The nanobody covers one face of a small UPF0033 domain-containing protein from Betaproteobacteria. This surface is made of several strands and their neighbouring loops, with acidic side chains scattered around exposed hydrophobic ones. Nothing here is measured: all structures and effects on binding are computed predictions.

Target: MRLVRTVDCLGAMCPRPQLLTLKVLGEVEPGDVIEVVSDNPTAVEGFPALAQTLYCTHLATIRSGDSWQIYLRKGL

Starting nanobody: QVQLVESGGGLVQAEGSLRLSCLVSGDDFGDYLAGWYRQAPGKQREFVARINSNGRTSYADSVRGRFTISKDNSKKTLYLQMGSLQPEDTAVYYCRLAEYDLYWGQGTQVTVSS

Folding the sequences together gives this model.
């Protein structure tokens, strides 16, 4: 899987993770995959539902130590 | 174009210390989410530490308290200070920059003897 962007959400409190993700989605093409890196468990928990609202497919959430990587594919 | 060159690896005795460096060529070093990963023989590459543009850090549980990630934007260099090293820390260590295009270094070997 080739990622085109990583969204740096370390230290970000809601709603910044959501806003940063929306910004980066505006900069990529449909079908592209982005990685969101967050250490905010509340934000991480909300990303599958957010992806649906933003016309993205939530591909995975992976925990690595005290942070998570969330993978989204941009829809049409 | 971004290139990454790791250095500072070597052979060290258990309980010893090493500092890894990753020199980054490119204009936007400070904008990247930067990190270190490692791969031991026969294992998959695993996350070690990362630092973002604001200096916020994150560590794998296995290294927290022993390793410190840092960077120097003026020197375009990412560092990993490794303390209290154990044989299980033996691996090839890779630096990574991730924000626009995903970039990896060639790796530097760290070997910890008992």
């Amino acid at each position: 899987m080739r990622l085109v962007r990583t969204v740096d959400c370390l230290g970000a409190m809601c709603p910044r993770p959501q806003l940063l993700t929306l910004k980066v989605l505006g900069e990529v093409e449909p079908g592209d995959v982005i990685e969101v890196v967050s250490d905010n468990p509340t934000a991480v928990e909300g990303f599958p539902a957010l992806a649906q609202t933003l016309y993205c497919t939530h591909l995975a959430t992976i925990r690595s130590g005290d942070s998570w990587q969330i993978y989204l594919r941009k829809g049409l | 174009q971004v290139q990454l060159v790791e250095s500072g690896g070597g052979l060290v005795q258990a309980e010893g210390s090493l500092r890894l460096s990753c020199l980054v060529s490119g204009d936007d070093f400070g904008d990247y989410l930067a990190g270190w990963y490692r791969q031991a023989p026969g294992k998959q590459r695993e996350f070690v530490a990362r630092i973002n543009s604001n200096g916020r850090t994150s560590y794998a549980d296995s290294v927290r308290g022993r390793f410190t990630i840092s960077k120097d934007n003026s020197k375009k260099t990412l560092y990993l200070q490794m303390g209290s090293l154990q044989p299980e820390d033996t691996a090839v260590y890779y630096c990574r920059l991730a924000e626009y295009d995903l970039y990896w270094g060639q790796g530097t070997q760290v070997t910890v003897s008992s």

Numbering is sequential along each chain, with no antibody scheme. At the start, the binder's CDR1 touches target Asp8 and Val37, CDR2 spans the region around Leu10, Asp39 and Asp66, and CDR3 follows the segment from Leu3 to Thr6 and reaches Glu35. Each trial is compared with the parent, the best design up to that point.

## Trial 1: positions 33 and 101

If Leu33 to Val and Asp101 to Ile are introduced into the binder, binding is predicted to weaken sharply. Leu33, in CDR1, rests against target Asp8 and Val37, while Asp101, in CDR3, has no lasting contact. The variant cannot be placed reliably on the target. Valine may be too short to fill the leucine's space, but either mutation could be responsible.

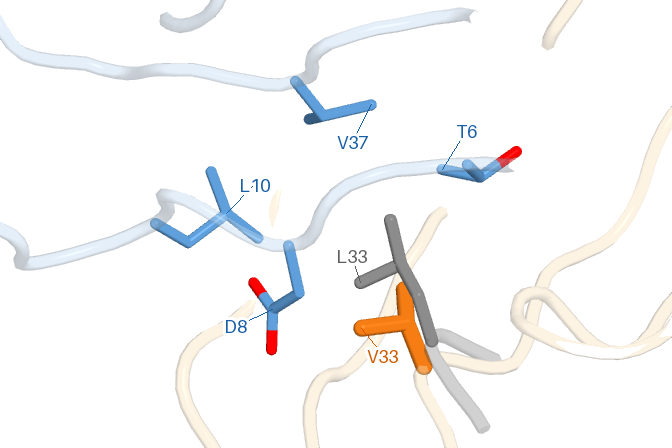
Binder Leu33 to Val, with the old side chain in gray, the new one in orange and target Thr6, Asp8, Leu10 and Val37 in blue. Dashes in these pictures mark polar contacts in a single prediction; the text counts only contacts that most of the models share.

## Trial 2: position 100

Once Tyr100 becomes Asp, the binder is expected to hold the target about as before. The CDR3 tyrosine lies against target Arg5, whereas aspartate forms a salt bridge and a backbone hydrogen bond with it. Charge pairing apparently makes up for the lost aromatic packing and no more, so Tyr100 stays.

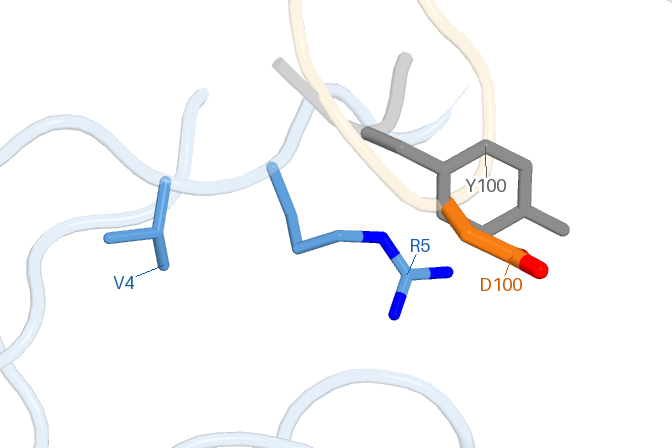
Binder Tyr100 to Asp beside target Val4 and Arg5.

## Trial 3: positions 33 and 59

What Leu33 to Ser and Tyr59 to Arg do, in the model, is greatly reduce binding. No convincing complex emerges. Small, polar serine would be a poor partner for target Val37. Tyr59, in CDR2, bonds to target Asp66 through its backbone, which arginine could also do, so suspicion falls on position 33, without proof.

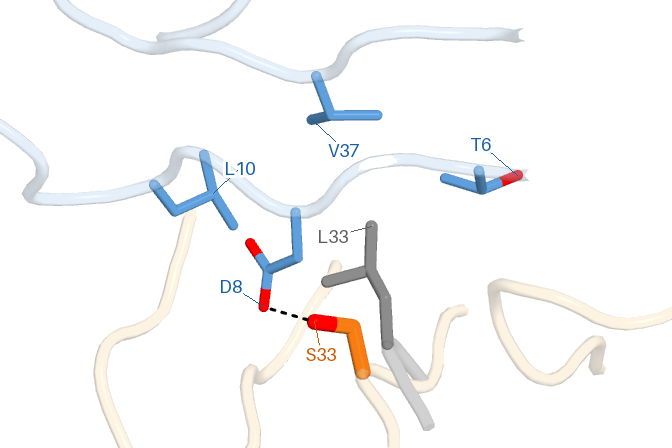
Binder Leu33 to Ser near target Asp8, Leu10 and Val37.

## Trial 4: positions 33 and 59

With Leu33 to Tyr and Tyr59 to Ser, predicted binding strength is far below the parent's. Again the binder finds no dependable placement. A tyrosine ring may crowd target Asp8 and Val37. Smaller, polar and larger replacements all fare badly, which suggests leucine fits closely, although each comes with a second mutation.

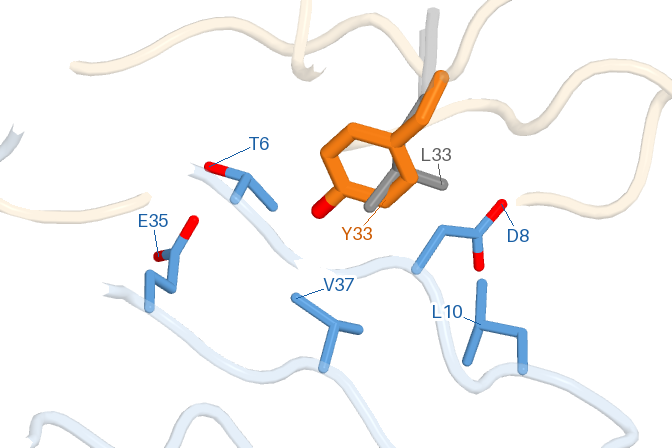
Binder Leu33 to Tyr near target Asp8, Glu35 and Val37.

## Trial 5: position 99

In silico, Glu99 to Gln improves affinity over the parent. This CDR3 residue keeps its backbone hydrogen bond to target Arg5 but loses the main-chain bond with Thr6, so the contacts do not explain the gain. Removing a negative charge near a rather acidic surface might help. The parent now carries Gln99.

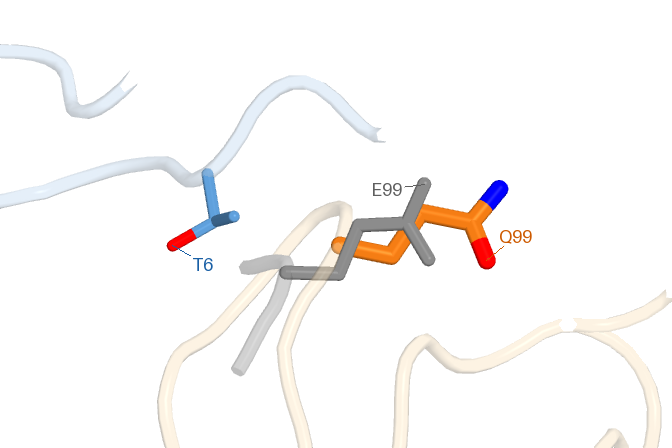
Binder Glu99 to Gln beside target Thr6.

## Trial 6: position 56

For Arg56 to Tyr, the prediction is essentially unchanged affinity. In CDR2, both side chains cover target Leu10 and Gly11, but tyrosine gives up the salt bridge to Asp39. Meanwhile, binder Gln99 recovers the main-chain bond with target Thr6. The salt bridge seems dispensable in this setting, but with no gain, Arg56 remains.

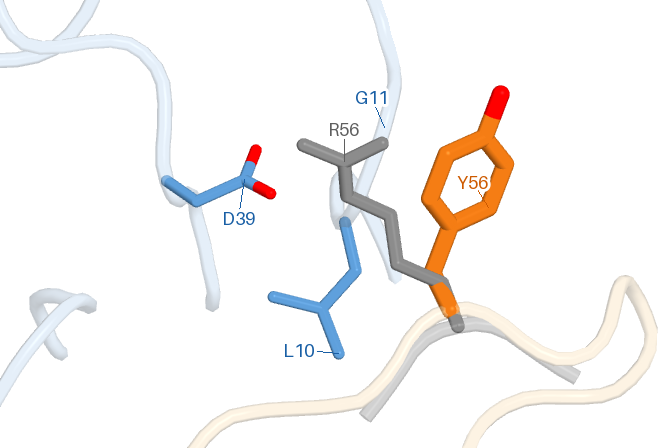
Binder Arg56 to Tyr with target Leu10, Gly11 and Asp39.

## Trial 7: positions 30 and 102

If Gly30 to Ser and Leu102 to Ile are introduced, binding is expected to improve. Position 30, in CDR1, stays out of steady contact with the target. In CDR3, Leu102 touches target Leu3, Val4 and Arg5, and isoleucine keeps Leu3 and Arg5. No new contact accounts for the gain. Both substitutions restrict the backbone and might steady their loops, but neither can be credited alone. Both pass into the parent.

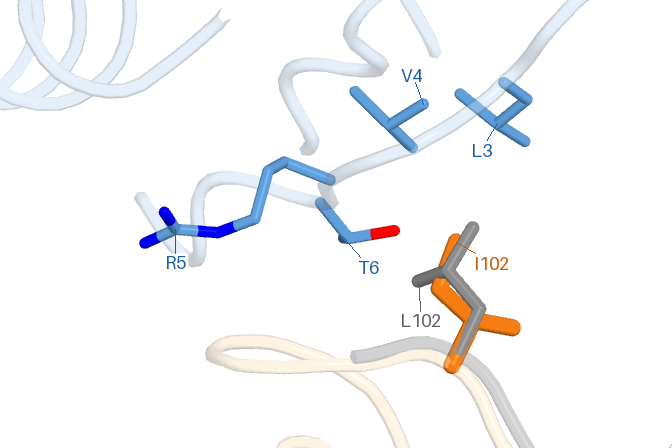
Binder Leu102 to Ile along target Leu3 to Thr6.

## Trial 8: positions 58 and 59

Once Ser58 to Arg and Tyr59 to Arg are in place, the modelled binder grips the target more tightly. Ser58, in CDR2, hydrogen-bonds to target Asp66 and Ser67. The longer arginine lies against those residues, Leu10 and Asp39, forming salt bridges with both aspartates. Arg59 makes a backbone hydrogen bond to Asp66, which Tyr59 only grazes in this parent, and binder Arg50 gains a bond to target Gln69.

A positive charge between the acidic loops is the likeliest explanation, though the mutations are not separated here. Both are carried forward.

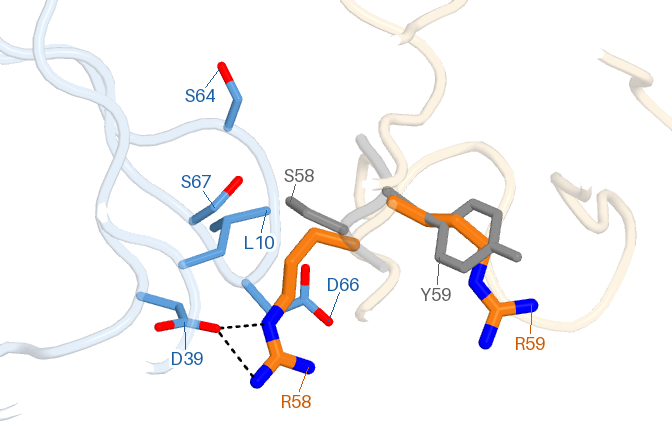
Binder Ser58 to Arg and Tyr59 to Arg with target Leu10, Asp39, Asp66 and Ser67.

## Trial 9: positions 56 and 99

The computed effect of Arg56 to Met with Gln99 to Asp is to reduce binding. Methionine still covers target Leu10 and Gly11 but cannot pair with Asp39, and binder Asn52 loses its hydrogen bond to the Leu10 backbone. Asp99 keeps the backbone bond to target Arg5 while restoring a negative charge. Either mutation could contribute, and neither is kept.

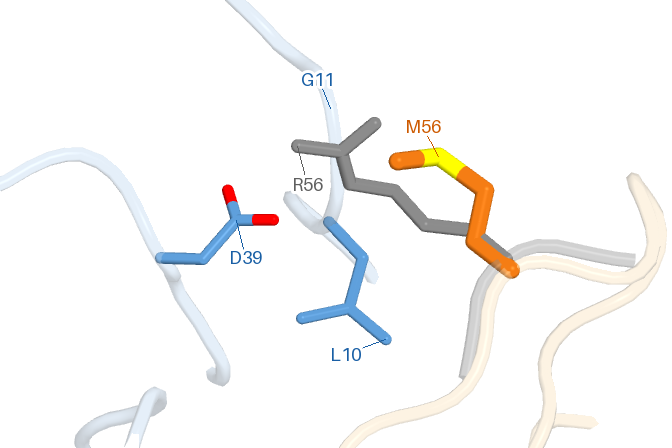
Binder Arg56 to Met with target Leu10, Gly11 and Asp39.

## Trial 10: positions 59 and 102

With Arg59 to Lys and Ile102 to Leu, predicted binding seems level with the parent. Lysine preserves both the charge and the backbone bond to target Asp66. Leucine keeps target Leu3 and Val4 but drops Arg5, which Ile102 also touches in this parent. These conservative swaps appear tolerated together, and the parent stands.

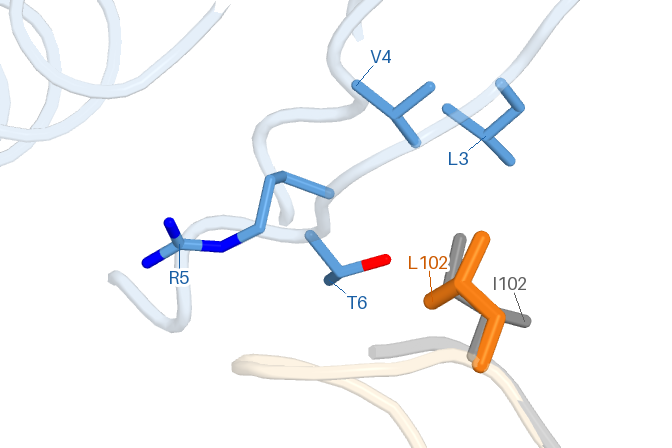
Binder Ile102 to Leu along target Leu3 to Thr6.

## Trial 11: positions 56 and 58

In silico, Arg56 to Tyr with Arg58 to Ser lowers affinity. Tyr56 still lies on target Leu10 and Gly11, while Ser58 retains only a hydrogen bond to Ser67. Neither can form a salt bridge, so target Asp39 loses its charged partners and Asp66 loses Arg58. That plausibly explains the decline, and both arginines stay.

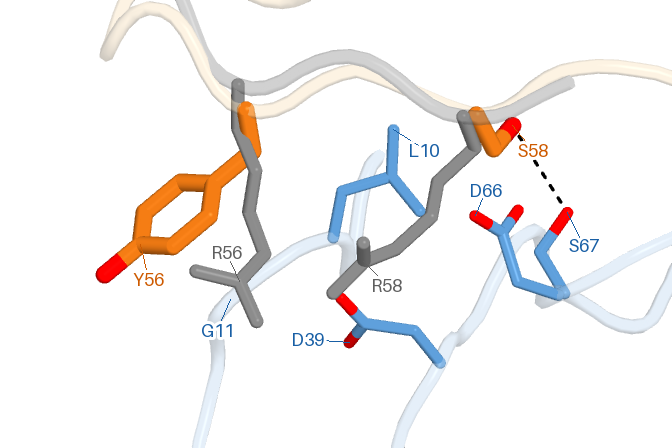
Binder Arg56 to Tyr and Arg58 to Ser with target Leu10, Asp39, Asp66 and Ser67.

## Trial 12: positions 50 and 58

For Arg50 to Lys with Arg58 to Gln, the prediction is a large loss of affinity. Arg50, in CDR2, lies across target Leu10, Val37 and Gln69 and hydrogen-bonds to Ser67 and Gln69. Lysine keeps the charge but lacks the broad guanidinium group, and neutral glutamine cannot replace Arg58's salt bridges. The variant has no trustworthy bound arrangement, so the blame cannot be divided.

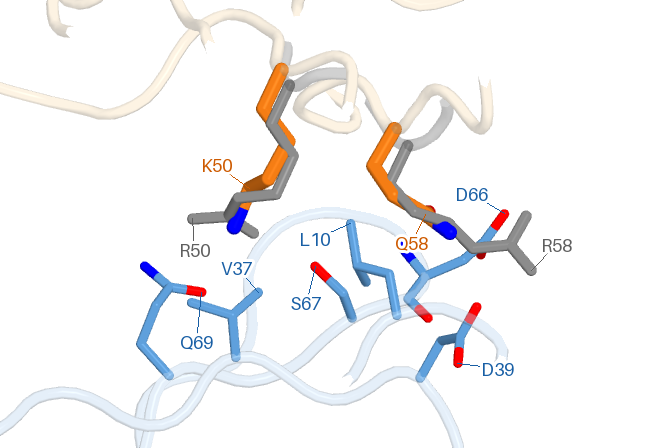
Binder Arg50 to Lys and Arg58 to Gln with target Val37, Asp39, Asp66, Ser67 and Gln69.

## Trial 13: position 56

If Arg56 to Tyr is introduced alone into the present parent, binding is predicted to weaken. As in trial 6, tyrosine keeps target Leu10 and Gly11 and loses the Asp39 salt bridge, yet there the swap is neutral. The local contacts do not explain the difference, although this time no bond is recovered elsewhere. The value of Arg56 seems to depend on the rest of the binder, and it is retained.

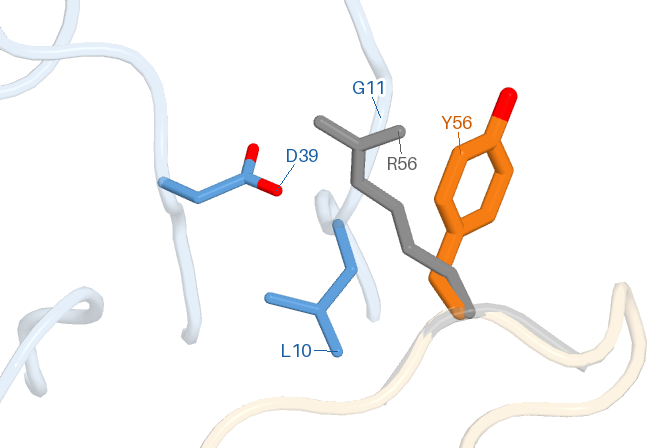
Binder Arg56 to Tyr with target Leu10, Gly11 and Asp39.

## Trial 14: positions 50 and 102

Once Arg50 becomes Tyr and Ile102 becomes Trp, the binder is expected to hold the target much more loosely. No reliable complex forms in the model. A rigid tyrosine may be unable to reproduce arginine's bonds to target Ser67 and Gln69, and tryptophan may be too bulky beside Leu3, Val4 and Arg5. Either could be the cause.

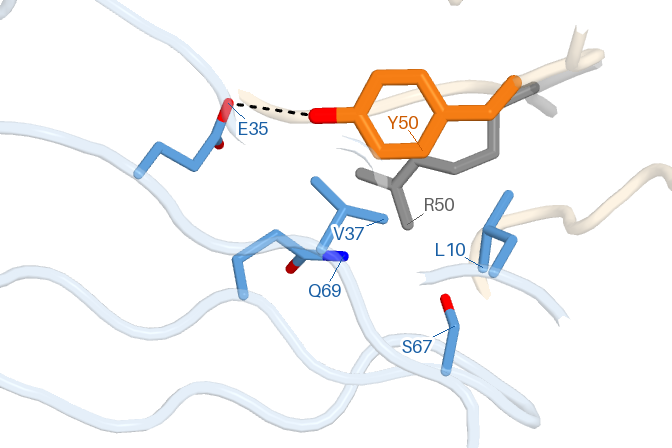
Binder Arg50 to Tyr with target Leu10, Val37, Ser67 and Gln69.

## Trial 15: position 96

What Arg96 to His does is cut predicted binding sharply. Arg96, in CDR3, forms a salt bridge with target Glu35 and a hydrogen bond with Thr6. Histidine, shorter and mostly neutral, makes no lasting contact, and binder Arg50 also loses its hold on target Gln69. This single mutation suggests that Arg96's reach and charge anchor the interface beyond its immediate neighbours.

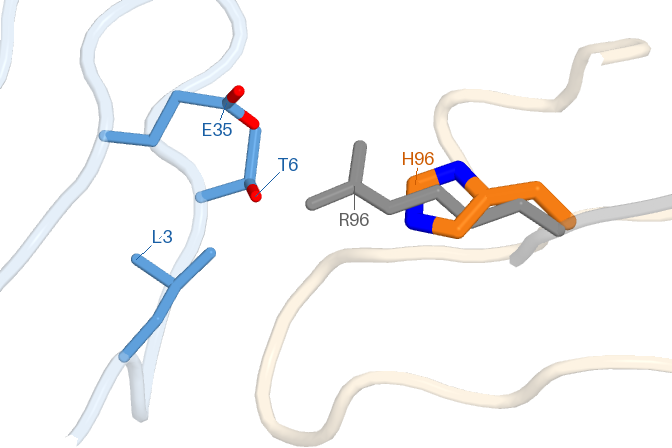
Binder Arg96 to His with target Leu3, Thr6 and Glu35.

## Trial 16: positions 52 and 96

With Asn52 to Lys and Arg96 to Leu, computed binding strength is far lower than the parent's. Asn52, in CDR2, sits against target Asp8 and Leu10, hydrogen-bonding to Asp8 and the Leu10 backbone. Lysine may be too long for that spot, and leucine cannot pair with target Glu35. The variant's placement is uncertain, and since losing Arg96 alone is so costly, this says little about Asn52.

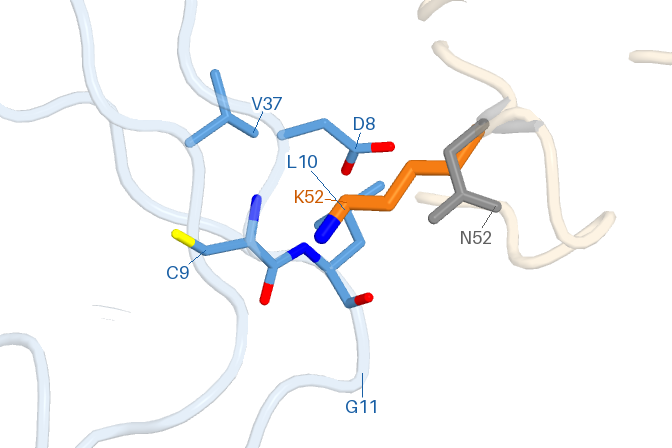
Binder Asn52 to Lys, laid onto the earlier design's pose, near target Asp8, Leu10 and Val37.

## Trial 17: position 50

In silico, Arg50 to Leu causes a steep decline in affinity. Leucine still touches target Leu10 but loses Val37 and the hydrogen bonds to Ser67 and Gln69. Binder Asn52 also lets go of the Leu10 backbone. The site seems to need both arginine's length and its polar tip, consistent with the lysine and tyrosine variants.

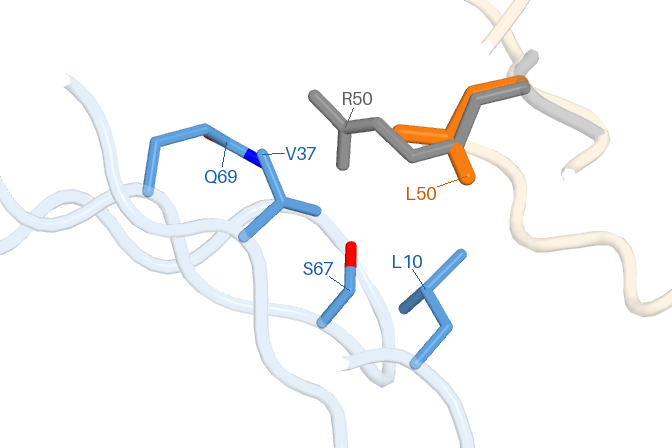
Binder Arg50 to Leu with target Leu10, Val37, Ser67 and Gln69.

## Trial 18: positions 58 and 102

For Arg58 to Ser with Ile102 to Leu, the prediction is a loss of affinity. Leu102 touches the same target residues as isoleucine. Ser58 bonds to target Ser67 but gives up Leu10 and the salt bridges to Asp39 and Asp66. Binder Arg50 loses target Gln69, while binder Asp61 newly touches target Gly65. Since leucine is tolerated in trial 10, losing Arg58 is the likelier cause.

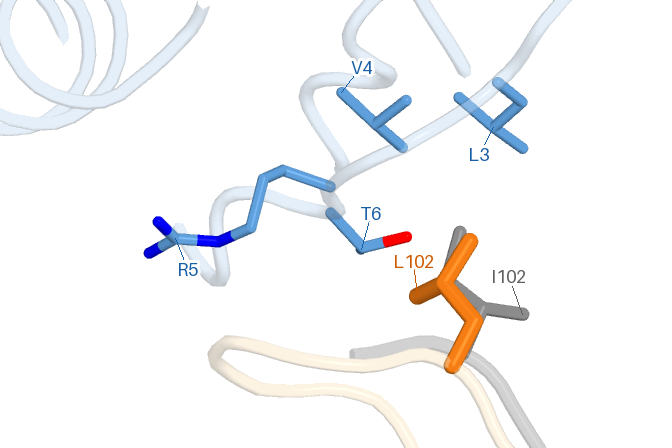
Binder Ile102 to Leu along target Leu3 to Thr6.

## The resulting design

The best design comes from trial 8 and carries Gly30 to Ser, Ser58 to Arg, Tyr59 to Arg, Glu99 to Gln and Leu102 to Ile. It is predicted to bind far better than the starting nanobody, with a confidently modelled interface.

Final nanobody: QVQLVESGGGLVQAEGSLRLSCLVSGDDFSDYLAGWYRQAPGKQREFVARINSNGRTRRADSVRGRFTISKDNSKKTLYLQMGSLQPEDTAVYYCRLAQYDIYWGQGTQVTVSS

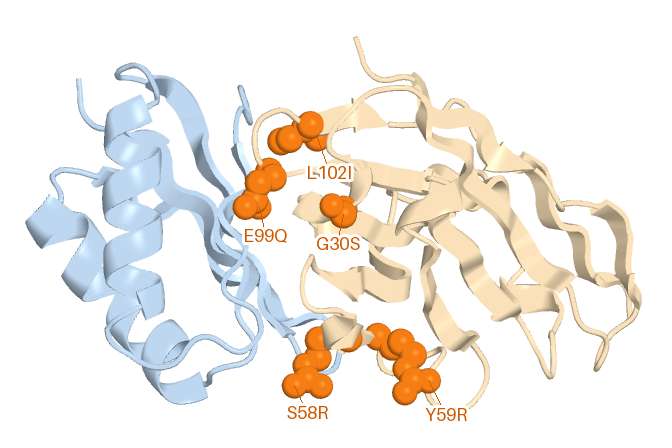
The whole final complex, with the target pale blue, the binder pale orange and side chains that differ from the start as orange spheres.

## What this target wants

The predictions favor long, positively charged side chains on the binder. The clearest cases are Arg96, pairing with target Glu35, and Arg50, crossing target Leu10 and Val37 to bond with Ser67 and Gln69. Arg58 appears valuable between target Asp39 and Asp66, and Arg56 helps at Asp39 in the final design. Framework Arg64 and Phe47 contact target Asp66 and Ser64 respectively, but are untested.

Leu33 and Asn52 look worth keeping around target Asp8, though the evidence comes only from paired mutations. Neutral glutamine is preferred to glutamate at binder position 99. There is more latitude at 59 (arginine or lysine), 100 (tyrosine or aspartate) and 102 (isoleucine or leucine).

Above all, the predictions argue against replacing Arg50 or Arg96, removing positive charge opposite the target's acidic loops, or changing the size of the side chain at binder position 33.